User: The target is an EthD domain-containing protein from Acidimicrobiia.

Target sequence: MKLFAFVKRKEGMSREDFLDYWHNSHGPLIRDTPGLGDRTVSYSQHPSAPEDRSGWDGVAVQEFAHWDDFIAMLGGEAGDAMRADEANFLDSSSIKVVFTGDAVHIIEPASGTDADIEP

Starting minibinder: MNVEKIKEIIRELVKEMRKKGKEDKADGFEEALKVVGYPDPEEKLIGILQAFMRANGGILEYDLLKLVRSYQKLARGELKSYEEWMRDVAKYFR

Modelled complex:
Amino acid sequence: MKLFAFVKRKEGMSREDFLDYWHNSHGPLIRDTPGLGDRTVSYSQHPSAPEDRSGWDGVAVQEFAHWDDFIAMLGGEAGDAMRADEANFLDSSSIKVVFTGDAVHIIEPASGTDADIEP
Amino acid sequence: MNVEKIKEIIRELVKEMRKKGKEDKADGFEEALKVVGYPDPEEKLIGILQAFMRANGGILEYDLLKLVRSYQKLARGELKSYEEWMRDVAKYFR
């Protein structure tokens, strides 16, 4: 299952500072914290495109193998740490979440993105 | 499970949320009235989340946390019935 979290940056924060914190502080927290990264199949951050006029600053996409991994993550101490860190760079009151099942690929990308993902 | 008692709890929660001006939460729970007959606790949680998505285009993370924490009490056996679970949900949203 996948979780899509729509986010707005914290009031008074520049977009440059927001992106820096998101990619270089919050992302590693998700990856490295026991109870977050080890419950996560995949995690990606999608800053809003320059052309976007929605008012959202980005979308985080997180995949879990099972619903129970998501429940344990969100409701546990690791989830508390995640939410505490969100307060450093997000408008916590506006974070909106949508859930999906597995992707249905209608057109597959002609992509070398796997090379960009691997360290 | 007494579906009518569950509906009553949700209707009172909706009334309280509208009185406090919390219209998005009220809309989510009002939509959830359509799914209270689900037999499985996990299906009821998913049904409520989907109701918020239909009503509001998603669910706020703070509201999601409240629903999840209450569900965990039910899953651990700290709440003994679906009625107790809905009363616990109502406490979180007051």

All structures and binding effects here are computed, not measured. How do the binder mutations E42F and G57D affect the favourability of binding?

Model: It is predicted to fall sharply. Binder E42 in helix 3 originally rests against target W67, while loop residue G57 grazes target K96 and V98. The mutant has no reliable bound structure, so contacts cannot explain the loss, and neither mutation can be singled out.

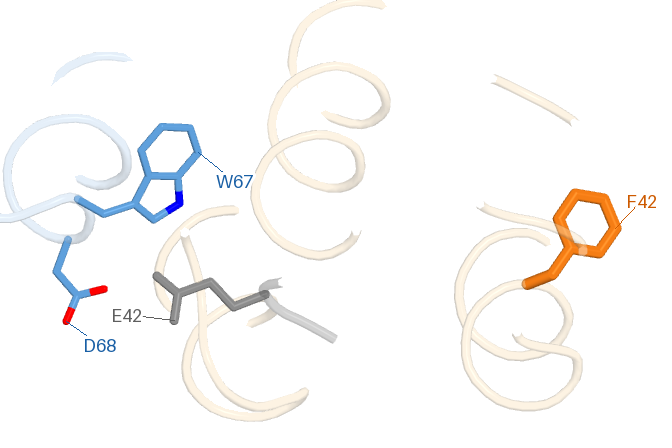
E42F overlaid on the earlier pose near target W67 and D68, with the old side chain gray, the new one orange and target residues blue. Only one of the repeated predictions is pictured each time, with dashes for its possible hydrogen bonds; a bond that most other predictions lack is treated as absent in the text.

User: Might E42I with L65E bind better or more poorly?

Model: Far poorer binding is expected, again without a trustworthy pose. Binder L65 in helix 4 lies against target L74 and R83. A charge beside that target leucine may be costly, though E42I could also contribute.

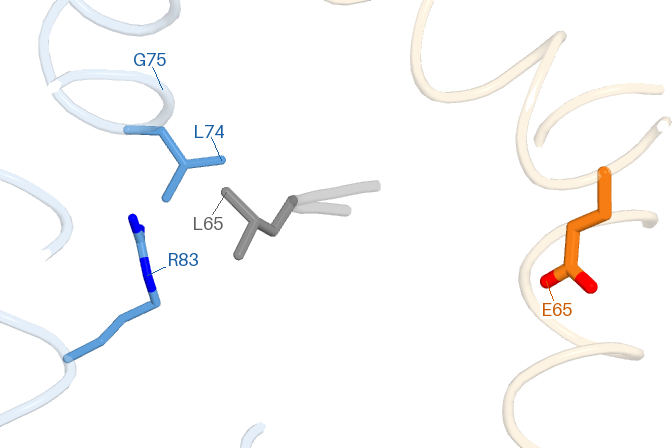
L65E overlaid on the earlier pose, with target L74, G75 and R83.

User: Where does E42K land relative to the baseline?

Model: Far above it in predicted binding, so it becomes the baseline. The old glutamate sits near target D68, another negative charge, and lysine forms a salt bridge there instead. Turning repulsion into attraction probably helps, and binder L45 and Y71 also gain contact with target I71.

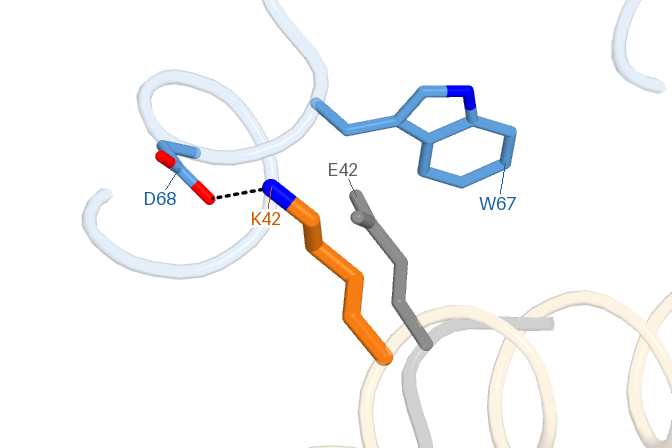
E42K beside target W67 and D68.

User: How does E61Q change affinity?

Model: It is predicted to raise it, and the mutation is kept. Binder E61 in helix 4 lies near the like charge of target E86. Neutral glutamine hydrogen-bonds to that residue, probably relieving repulsion, and preserves the backbone hydrogen bond with target I95.

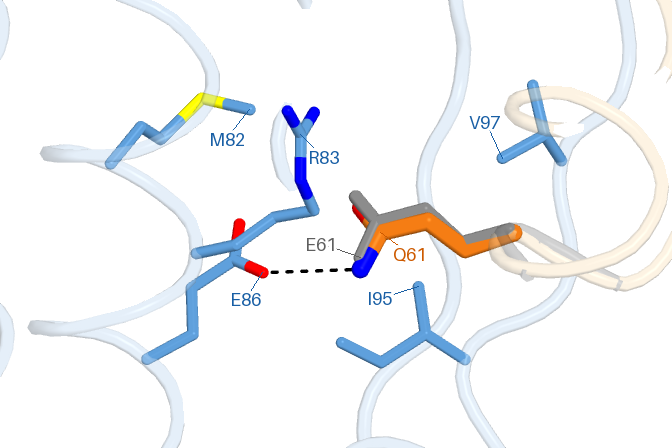
E61Q with target R83, E86 and I95.

User: What does M53L do to the favourability of binding?

Model: It is essentially unaffected in the prediction, so the baseline keeps M53. Both side chains reach from helix 3 to target V98 and F99, suggesting that either suits this nonpolar patch.

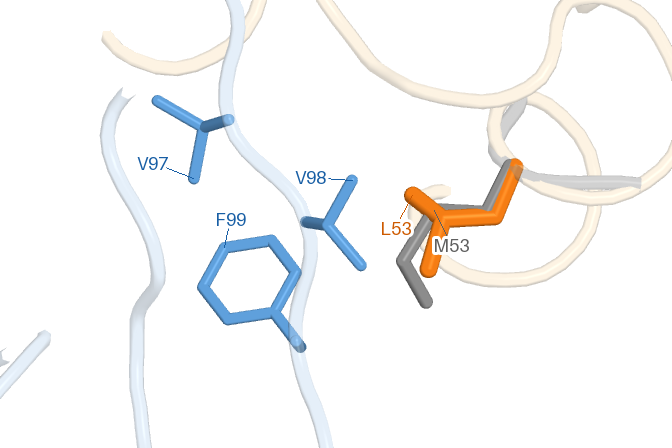
M53L with target V97, V98 and F99.

User: Would Q61I be expected to bind more tightly or more weakly?

Model: Much weaker binding is expected. Isoleucine retains the backbone bond and packing with target I95 but cannot hydrogen-bond to target E86, which likely matters. Binder L49 also loses contact with target W67.

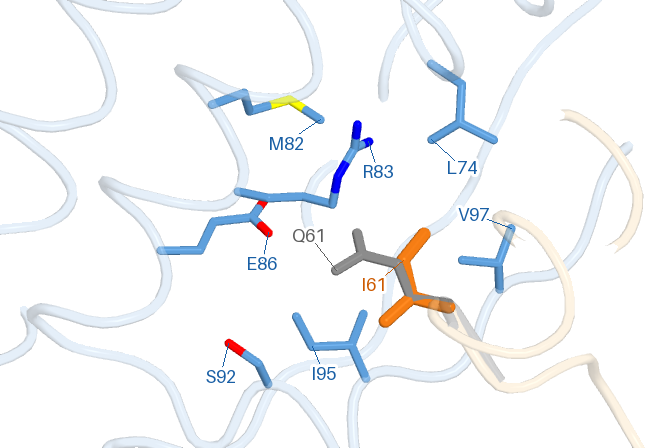
Q61I with target R83, E86 and I95.

User: How does I59F compare with the baseline?

Model: It lands far below in the prediction. This binder loop residue keeps its backbone bond with target V97, but its side chain shifts from that valine to target F99. Binder M53 loses target V98, and binder N56 loses its hydrogen bond to target K96, suggesting that the bulky ring unsettles its neighbours.

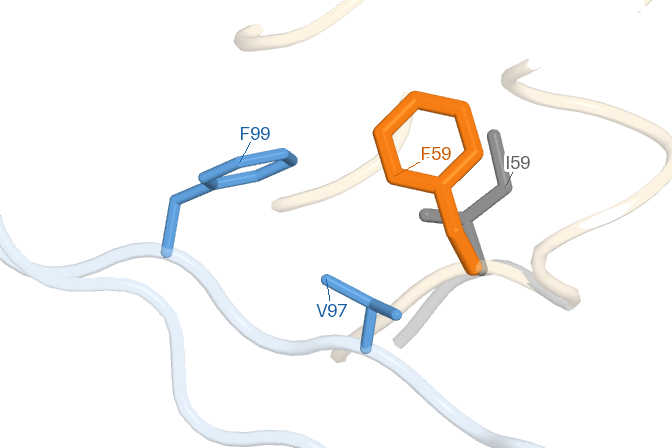
I59F with target V97 and F99.

User: How do K42E and Q61R together change affinity?

Model: They lower predicted affinity greatly. Binder R61 makes a salt bridge with target E86, but binder E42 trades the bridge to target D68 for a like-charge pairing. Reversing the earlier E42K gain plausibly explains much of the loss, leaving arginine's own effect unclear.

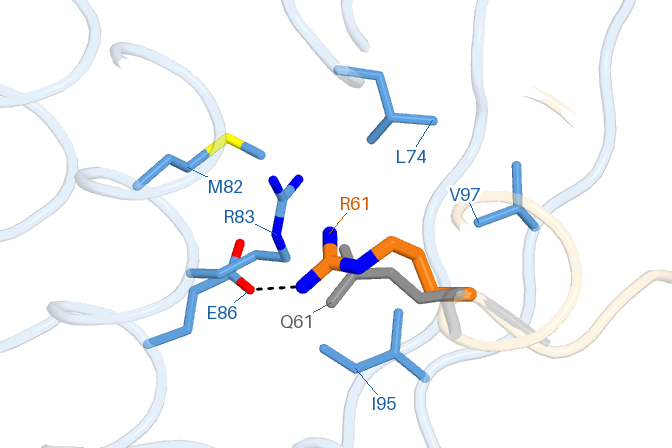
Q61R with target R83, E86, I95 and V97.

User: How is the favourability of binding affected by K42L with L64A?

Model: It goes up in the model, and this mutant becomes the baseline. Binder L42 gives up the salt bridge, while A64 in helix 4 only brushes target L74, where leucine meets target F70, L74, V97 and F99. Those losses do not explain a gain. However, binder L60 now touches target S94, binder Q61 reaches target L74, and binder R69 hydrogen-bonds to the backbone of target G75. A smaller residue 64 may let the helix settle differently, but neither mutation is tested alone.

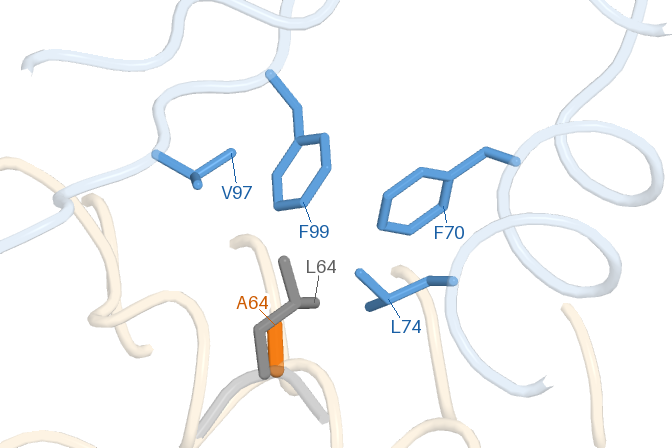
L64A with target F70, L74, V97 and F99.

User: Might L42K with M53V bind better or more poorly?

Model: Better binding is expected, and both are carried forward. Binder K42 restores the salt bridge with target D68 and leans on target I71, while binder V53 maintains contact with target V98 and F99. The bridge is a plausible cause, though valine's share is unknown.

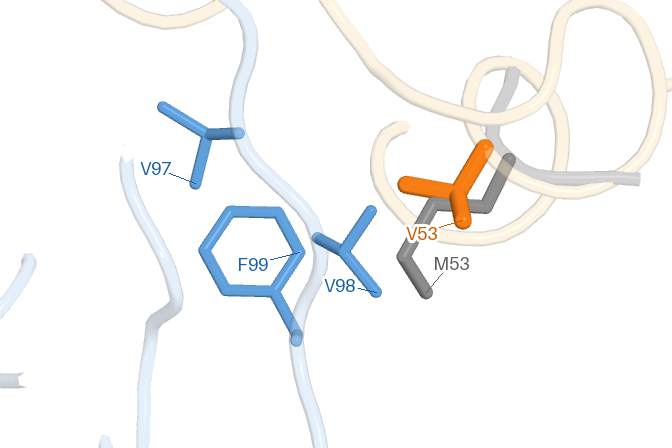
M53V with target V97, V98 and F99.

User: Where does N56D land against the baseline?

Model: About level in predicted binding, so it is not kept. At the end of binder helix 3, aspartate retains the backbone hydrogen bond to target K96 and adds a salt bridge to it. The cost of drawing those charges out of water may offset their attraction.

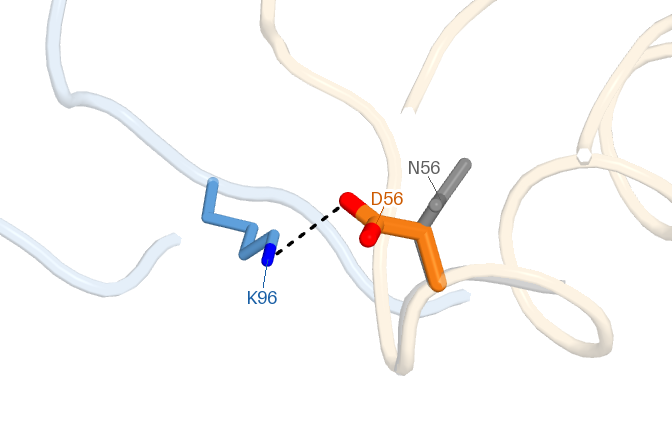
N56D beside target K96.

User: What does G58E do to affinity?

Model: It is predicted to lower it. The binder's loop glycine only skims the target strand, whereas glutamate forms a salt bridge with target K96, which binder L60 now touches too. Yet binder V53 loses target V98, and binder Q61 loses target L74 and R83. The lost packing may outweigh the new charge pair.

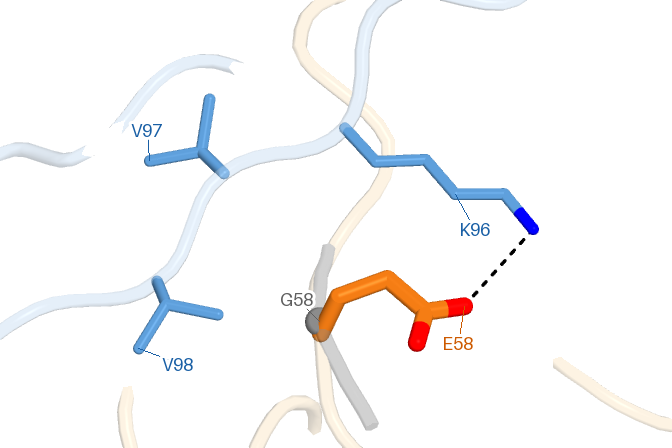
G58E with target K96, V97 and V98.

User: How do A64P and L65V affect the favourability of binding?

Model: It drops steeply in the prediction, and no dependable pose emerges. Proline may distort binder helix 4, and the shorter valine may miss leucine's contacts with target L74 and R83. Either could be responsible.

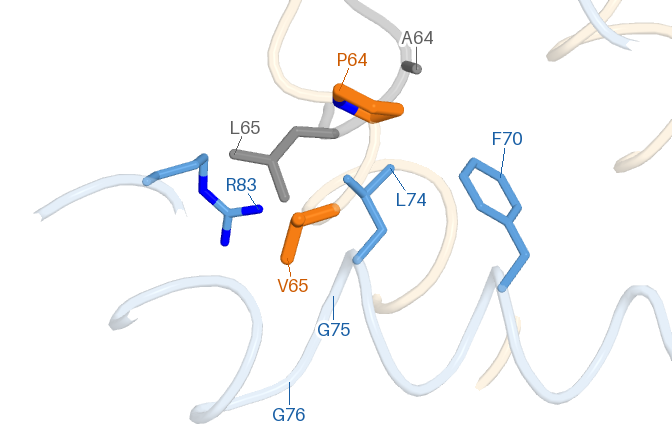
A64P and L65V overlaid on the earlier pose, with target F70, L74 and R83.

User: Would L45I with L49F bind more tightly or more weakly?

Model: Weaker binding is expected. In helix 3, binder F49 presses against target W67, F70 and F99, which leucine hardly reaches. Meanwhile, binder I45 only grazes target I71, and binder K42 loses its contact there. Loosening that patch may cost more than the ring adds.

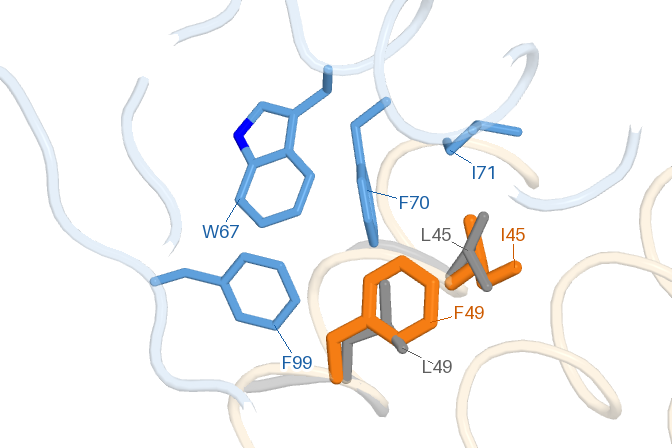
L45I and L49F with target W67, F70, I71 and F99.

User: Where does L45E with Q61A stand relative to the baseline?

Model: Far below it by prediction, with no reliable placement on the target. Glutamate would put a charge where binder L45 meets nonpolar target I71, and alanine cannot make binder Q61's hydrogen bond to target E86. Both are plausible penalties.

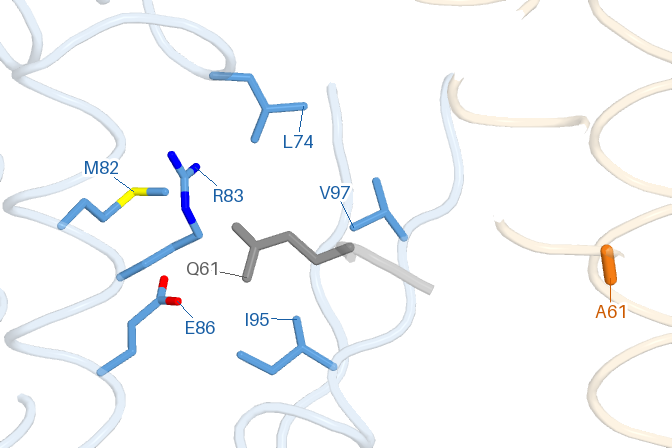
Q61A overlaid on the earlier pose, with target L74, R83, E86 and I95.

User: How do L45V and Q61H change affinity?

Model: They reduce computed affinity substantially. Binder V45 scarcely reaches target I71. Binder H61 keeps the backbone bond with target I95 but loses target L74 and the hydrogen bond to target E86, while binder R69 loses its bond to target G75. The damage may therefore involve both helices.

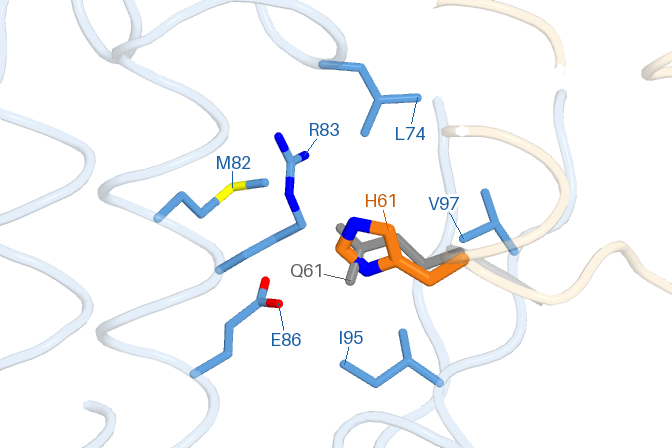
Q61H with target L74, R83, E86 and I95.

User: What happens to the favourability of binding with K44V and R69K?

Model: It is predicted to stay about the same, so the baseline stands. Binder position 44 makes no lasting target contact with either side chain. Binder K69 preserves arginine's salt bridge with target D80 and hydrogen bond to the backbone of target G75, suggesting that either positive residue serves. Binder Q61 loses packing against target L74 and R83 without an evident net cost.

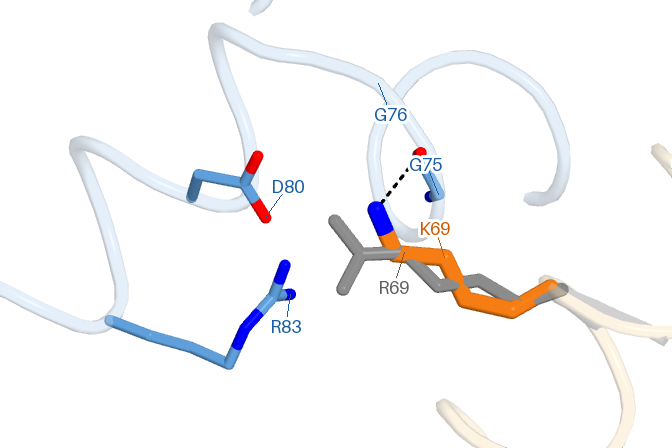
R69K with target G75, D80 and R83.

User: Which design is best overall?

Model: The one carrying E42K, M53V, E61Q and L64A, which has a confidently modelled interface and is predicted to bind far better than the start.

Its sequence: MNVEKIKEIIRELVKEMRKKGKEDKADGFEEALKVVGYPDPKEKLIGILQAFVRANGGILQYDALKLVRSYQKLARGELKSYEEWMRDVAKYFR

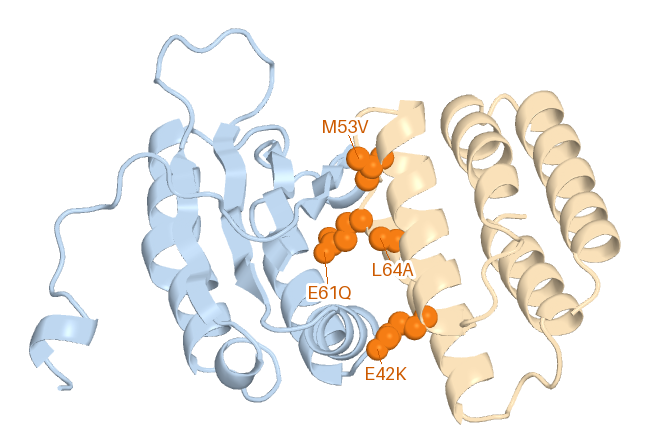
The final complex, with the target pale blue, the binder pale orange and side chains that differ from the start as orange spheres.

User: What does this target want from a binder?

Model: The predictions favour complementary partners for its acidic residues: lysine at binder position 42 for target D68, glutamine at 61 for target E86, and arginine or lysine at 69 for target D80. The first two have support from single mutations.

Along the target strand, binder I59 and Q61 make backbone hydrogen bonds with target V97 and I95, and a moderately sized nonpolar residue at binder position 53 covers target V98 and F99. Binder L45, I46, L65 and V68 supply nonpolar packing across target W67, I71 and L74. Alanine is accommodated at binder position 64.

The predictions disfavour glutamate at binder positions 42, 58 and 61, isoleucine at 61, and phenylalanine at 59. Paired mutations also suggest caution with proline in helix 4 and with replacing binder L45 or L65. An added salt bridge or larger ring is not enough by itself, and the favoured designs combine matched charges with a close fit around them.